The binder covered a surface built largely from loops and helices on a DUF3990 domain-containing protein from Clostridium, where aromatic side chains lay among charged ones.

Target sequence: MTIKPLSSFNDELLKIYHGSFTEIPYPEIRTHRYTKDFSWGFYCTKIQAQAEKWASKFISPIVNVYSVKDLESLNVKHFDDYCDEWLDFVVHCRNGGTHTYDVVIGPMADDTIYEYISAYMQNKMNKEKFFKLMKFKYPTHQISFHSIQALATIKFIGSYKVEDTD

Starting design, a 63-residue minibinder: MTIREMVRLADSIMDRPGQFDPEAVPYETPEELRAFLRRVGFRESVVREWVAEYAEYLRRKAQ

The predicted pose of the binder on its target:
């Protein structure tokens, strides 16, 4: 019996989430300047709590829900974990570099990792020290859509307001 | 600025999930960032925190 494979993004991406201040039935890409982990794109996560944390930054915290299908026909880059290739790719993208992937999937840089990436990019830290500082990690996930063809793989299912925990 | 433009810019300055990216900020001053964050509807605690982080980023970059 096959338990849903962790490397199969078709099964793992049945529902993905995007936190915002408003409903976004028709997401858009603006490829102007690539300063995100995987460059400019539309970013979602399979981890609902991450999207809710994002939405909770707004007075009107909305989580948008989408389904994903037909990724197998696209140019997809998948990073299994934090690694040299992921770091090199993130640095490339945050320096304004471009890429030709339709979809990129992998872990994300949080506030702490962002500071380490900045130090690495300024040559104040090498890769060895960077990965030593990554000794703690918790599950994170992001999936980014970088083309019209990529956006065509997602379908808006609906949205909901995050409950305040004030 | 339109809702669509606000969504794009807010997404740009917020790393996933909800992380602040000062390098994505298109403004030159912390005060401009504050006005934008308030216009979008970020909570005031977030506005205060991110404006302070942006001011610190600008100081470090100037070194």
């Amino acid at each position: 019996m096959t338990i849903k494979p962790l490397s199969s993004f078709n099964d793992e991406l049945l529902k993905i989430y995007h936190g915002s201040f408003t409903e976004i039935p028709y997401p858009e890409i603006r490829t102007h300047r690539y300063t995100k982990d995987f460059s400019w794109g539309f970013y979602c996560t399979k981890i609902q709590a991450q999207a809710e944390k994002w939405a909770s930054k707004f007075i009107s915290p909305i989580v948008n829900v989408y389904s994903v299908k037909d990724l197998e026909s696209l140019n997809v880059k998948h990073f299994d974990d934090y690694c040299d290739e992921w770091l090199d790719f993130v640095v490339h993208c945050r320096n304004g570099g471009t890429h030709t992937y339709d979809v990129v999937i992998g872990p994300m840089a949080d506030d702490t990792i962002y500071e380490y990436i900045s130090a690495y990019m300024q040559n104040k830290m090498n890769k060895e020290k960077f990965f030593k500082l990554m000794k703690f990690k918790y599950p994170t996930h992001q999936i980014s859509f970088h083309s019209i063809q990529a956006l065509a793989t997602i379908k808006f299912i609906g949205s909901y307001k995050v409950e305040d925990t004030d | 600025m339109t809702i669509r433009e606000m969504v794009r810019l807010a997404d740009s300055i917020m790393d996933r999930p909800g992380q602040f990216d000062p390098e994505a900020v298109p403004y030159e001053t912390p005060e401009e960032l504050r006005a934008f964050l308030r216009r979008v509807g970020f909570r005031e605690s977030v506005v205060r925190e991110w404006v302070a982080e942006y001011a610190e980023y600008l100081r470090r970059k100037a070194q």

At the start, binder helix 1 lay against target F21, E28 and R30, and the following loop reached target W54, R94 and D111. The end of helix 2, the next loop and helix 3 gathered around target K57, F58 and I59. All structures and binding effects described here were computed, not measured.

Taken on its own, M6N appeared binding-neutral in the prediction. The methionine in helix 1 only grazed target F21, as did the asparagine. So marginal a contact probably made the change in polarity unimportant, and the starting design remained the running best.

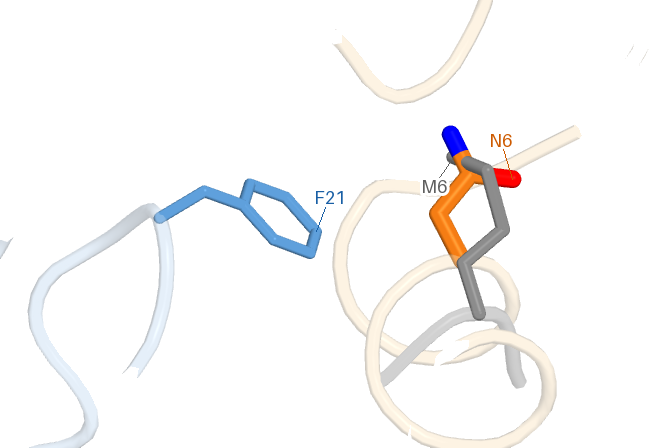
M6N is shown with target F21, with the old side chain in gray, the new one in orange and the target's residues in blue. The close-ups each come from a single predicted structure, whose polar contacts are dashed; the text counts only contacts that most of the models share.

R4T, D11R and E23D, placed together in the running best, seemed unfavorable to predicted binding. In helix 1, R4 had formed a salt bridge with target E28 and D11 a backbone hydrogen bond to target K36, while loop residue E23 had no stable partner. The mutant could not be placed reliably on the target and was dropped. Losing one charge and reversing another may have hurt, but no single substitution could be blamed.

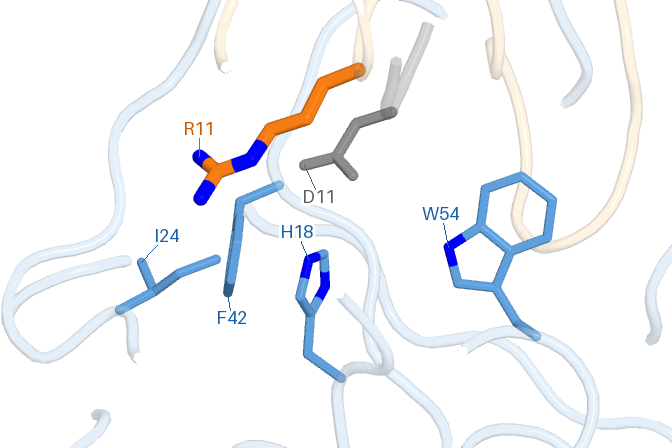
D11R is shown with target H18, I24, F42 and W54.

The V46A mutant was expected to bind far more weakly than the running best. The valine in helix 3 had rested against target K57, and with alanine no dependable binding position emerged. Lysine offers a long hydrocarbon stem for packing, which a lone methyl group was presumably too short to reach.

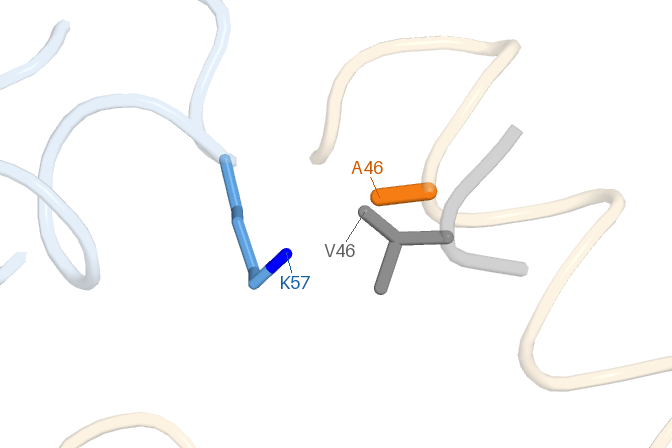
V46A is shown with target K57.

By itself, Q19H appeared to favor modelled binding and was carried forward. In the binder's first loop, glutamine had lain against target D111, whereas histidine met target Y114. A flat imidazole ring can pack well against tyrosine, which may explain the gain.

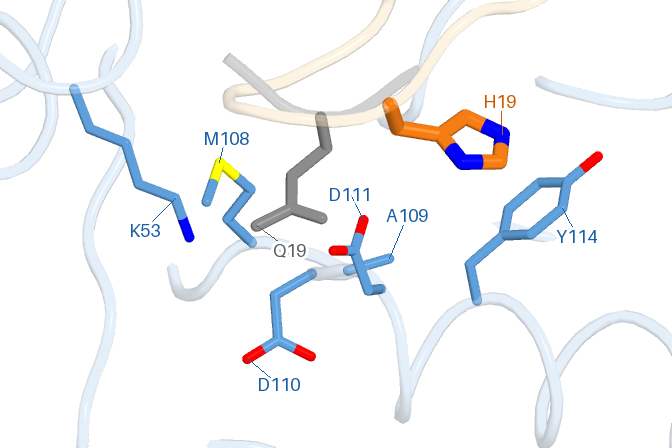
Q19H is shown with target residues including D110, D111 and Y114.

Placed in the new running best, D11M was predicted to be unfavorable to binding. The backbone hydrogen bond from this helix 1 position to target K36 gave way to packing against target H18. The longer, nonpolar side chain may have disturbed the local fit by more than its new contact repaid.

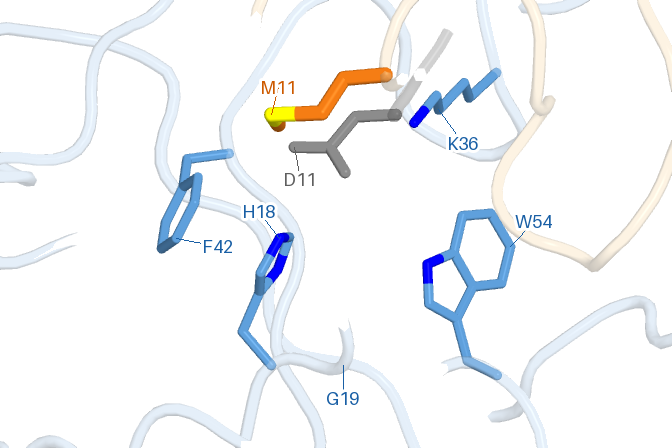
D11M is shown with target residues including H18, K36 and W54.

The D15E mutant was expected to show weaker binding than the running best. This loop position kept its backbone hydrogen bond to target K36 and its salt bridge with target R94. The longer glutamate also touched target Y114 but brought its negative charge near target D37, and that repulsion plausibly outweighed the added packing. Elsewhere, binder I3 gained contact with target T22, while binder M14 lost target K57.

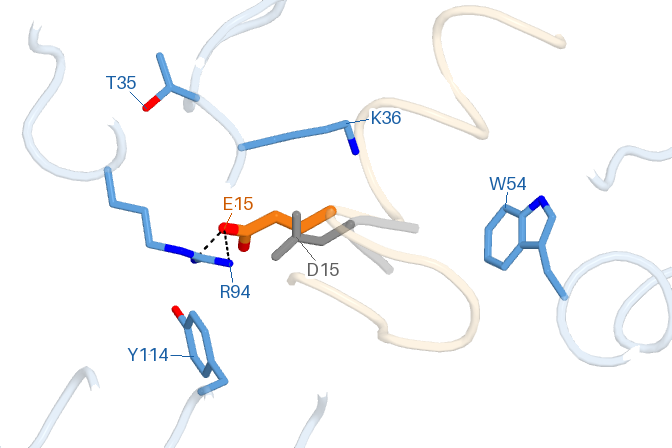
D15E is shown with target residues including K36, R94 and Y114.

Taken alone, G41F appeared to disfavor computed binding strongly. The glycine, in the loop after helix 2, had made a backbone-to-backbone hydrogen bond with target I59, and the mutant had no trustworthy bound arrangement. Glycine allows close approach and unusual backbone angles, either of which a bulky phenylalanine could have prevented.

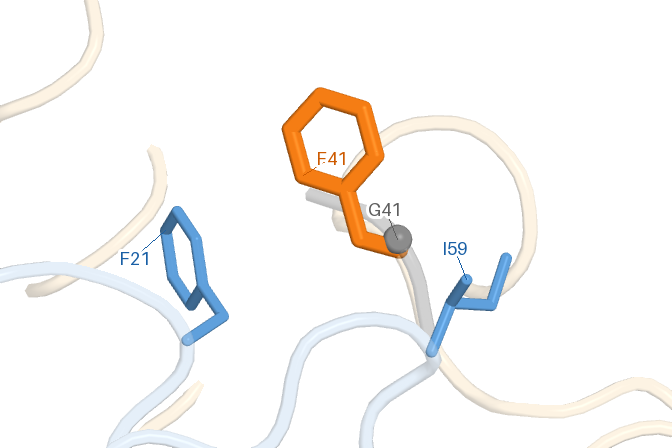
G41F is shown with target F21 and I59.

In the running best, P17E seemed unfavorable to predicted binding. The loop proline had nestled against target K53, W54 and M108, whereas glutamate touched target M108 and D110. Binder R16 gained a hydrogen bond to target Q142 and binder W50 met target K57, but binder M14 lost target F58 and binder D15 lost its salt bridge. A long acidic side chain probably sat poorly beside the target's aspartate.

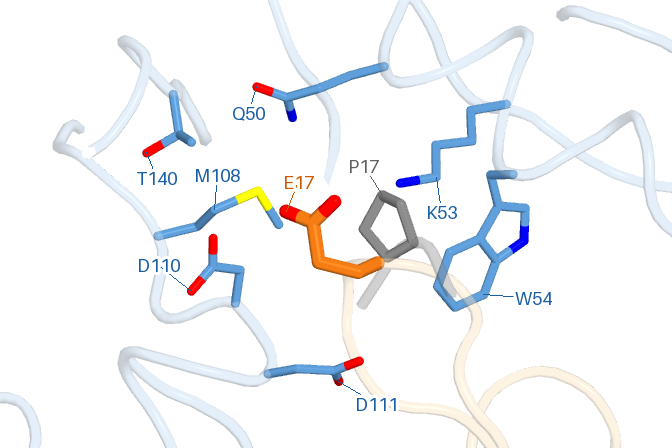
P17E is shown with target residues including K53, W54, M108 and D110.

The V46Q mutant was predicted to bind more weakly than the running best. Glutamine did not keep the valine's hold on target K57 or find another lasting partner, although binder R16 gained a salt bridge with target D111. Together with the alanine result, this suggested a need for compact, branched hydrophobic bulk at this point in helix 3.

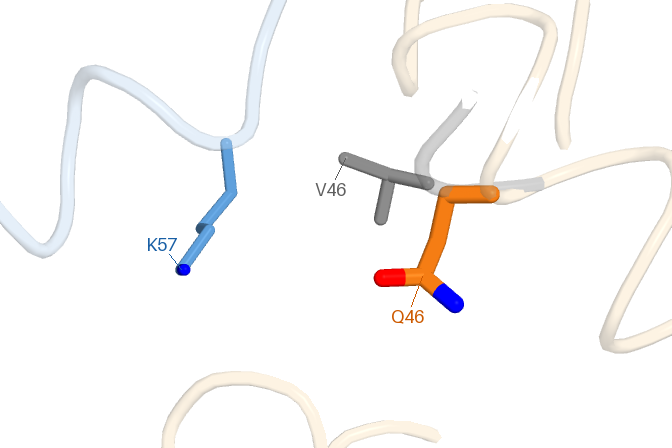
V46Q is shown with target K57.

On its own, R16S appeared neutral for modelled binding and was not kept. The loop arginine had hydrogen-bonded to the backbone of target A109 and D110 and leaned on target D110 and Y114. Serine instead touched target Y43, with a hydrogen bond to target Q142 and a backbone one to target W54. Neighboring contacts shifted too, and one set of interactions apparently compensated for the other.

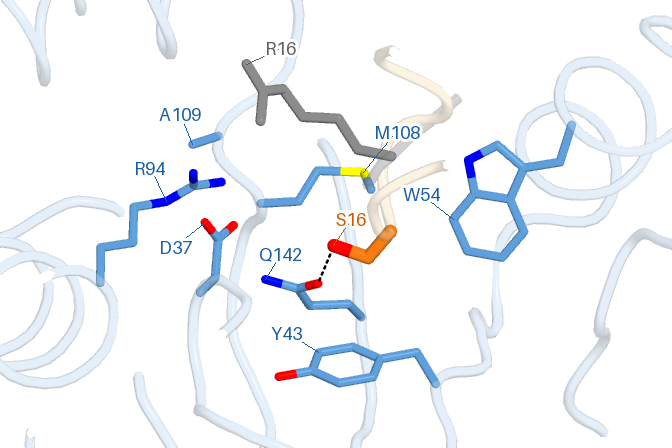
R16S is shown with target residues including Y43, W54, A109 and Q142.

E23A, when placed in the running best, seemed favorable to predicted binding and was retained alongside Q19H. The loop glutamate had only brushed target R33, and alanine made no persistent contact. Binder I3 gained target T22 and binder R16 formed a salt bridge with target D111, while binder M14 and P17 lost some packing. These mixed changes did not clearly explain the improvement.

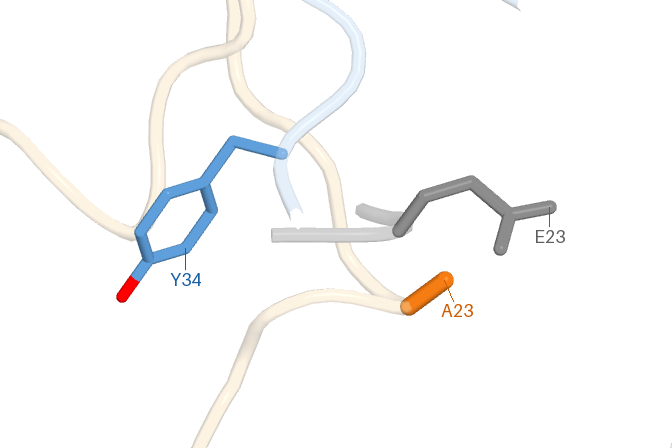
E23A is shown with target Y34.

The mutant combining S12D, P17S and E53A was expected to bind on par with the running best and was set aside. In helix 1, position 12 exchanged packing against target Y34 for packing and a hydrogen bond with target H32, plus a backbone hydrogen bond to target K36. Position 17 left target W54 to touch target D110 and hydrogen-bond to the backbone of target A109. Position 53, in helix 3, had no stable contact before or after. The binder shifted, with gains and losses apparently in balance.

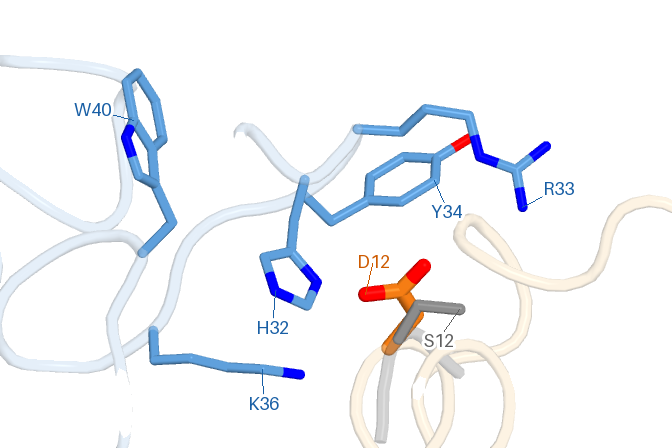
S12D is shown with target residues including H32, Y34 and K36.

Taken together, R8L, S12D and P17S appeared to favor computed binding, and all three entered the running best. In helix 1, L8 lay against target E28 and R30, where arginine had packed against R30. Binder D12 kept the serine's contact with target Y34 and added a salt bridge with target R30 and a backbone hydrogen bond to target K36. Binder S17 again engaged target A109 and D110. As the binder shifted, its M14 regained target K57 and F58, and its D15 traded the salt bridge with target R94 for a backbone hydrogen bond to target W54.

Removing a positive charge near target R30 while supplying a negative one plausibly helped. Comparison with the previous mutant pointed toward R8L, but the two also differed at position 53, so its effect was not isolated.

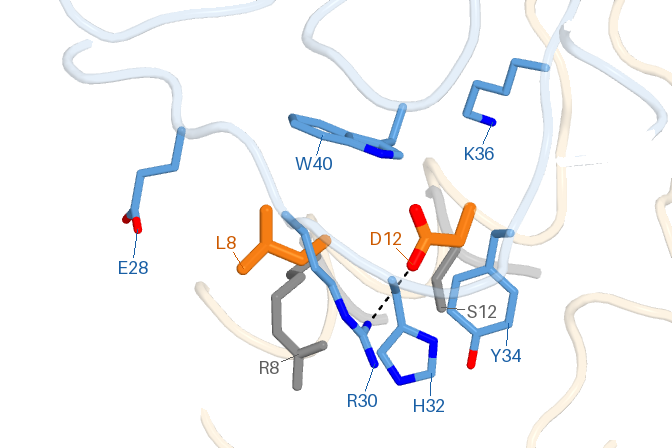
S12D and R8L are shown with target residues including E28, R30, Y34 and K36.

Introduced into that running best, D12Q, D15E and R16H seemed jointly inconsequential for predicted binding and were not adopted. Binder Q12 kept only the contact with target Y34. Binder E15 gave up the bond to target W54 and paired with target R94, again close to the like charge of target D37. Binder H16 lost the arginine's backbone hydrogen bond but extended its packing from target Y43 and W54 to C44 and T45. The new contacts may have offset the lost ones.

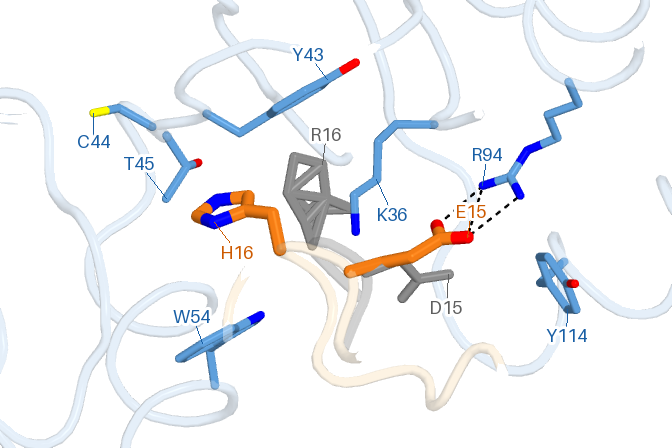
R16H and D15E are shown with target residues including Y43, C44, T45, W54 and R94.

The R39L mutant was expected to bind more weakly than the running best. Neither side chain at this helix 2 position made lasting contact with the target. Binder R16 lost its backbone hydrogen bond to target W54, while binder I3, M6 and M14 gained contacts, so the interface offered no clear explanation.

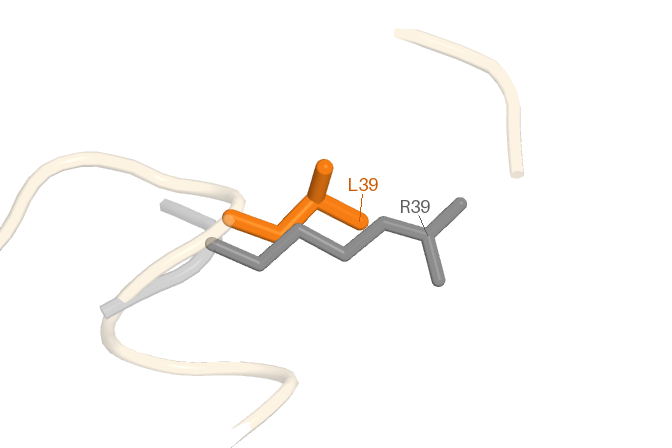
R39L is shown with no target residue near enough to be drawn.

Taken on its own, R43I appeared binding-neutral in the prediction, and the running best stood. In the loop before helix 3, isoleucine lost the arginine's hydrogen bonds to the backbone of target S56 and F58. It preserved the backbone-to-backbone bond with target K57 and the packing against target K57, F58 and I59, which suggested that these mattered more than the charged tip.

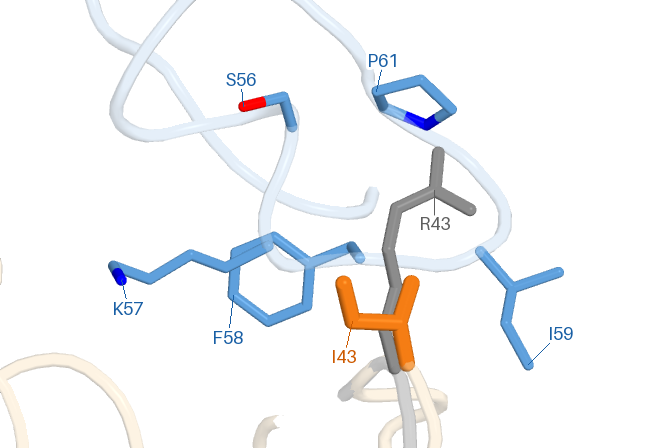
R43I is shown with target S56, K57, F58, I59 and P61.

The best design overall carried R8L, S12D, P17S, Q19H and E23A. It had a confidently modelled interface and was predicted to bind far better than the start.

Final sequence: MTIREMVLLADDIMDRSGHFDPAAVPYETPEELRAFLRRVGFRESVVREWVAEYAEYLRRKAQ

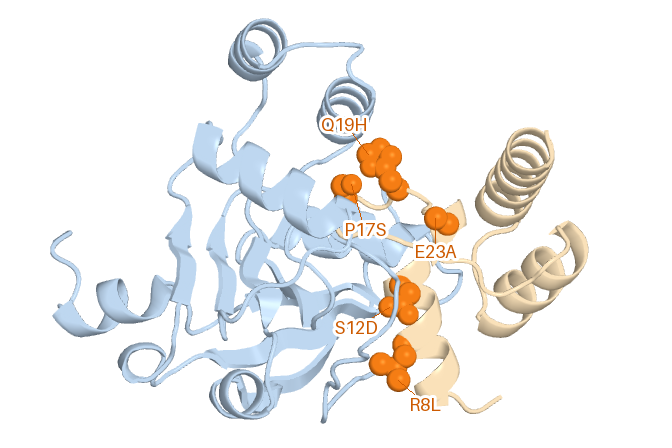
The final complex is shown with the target in pale blue, the binder in pale orange and the side chains that differ from the start as orange spheres.

Against target K57, F58 and I59, the predictions favored a close fit, with glycine at binder position 41, valine at 46, and a side chain at 43 able to pack, whether arginine or isoleucine. Hydrophobic binder M14, V40 and F42 completed that patch. Along helix 1, they favored keeping R4 opposite target E28 and D11 beside target K36, and placing leucine at 8 and aspartate at 12 near target R30, in combination with serine at 17. In the first loop they preferred histidine at 19 against target Y114 and alanine at 23, while position 16 tolerated change.

The predictions weighed most heavily against phenylalanine at binder position 41 and alanine at 46. They also disfavored glutamine at 46, methionine at 11, glutamate introduced alone at 15 or 17, and leucine at 39, even though that position had no stable contact with the target.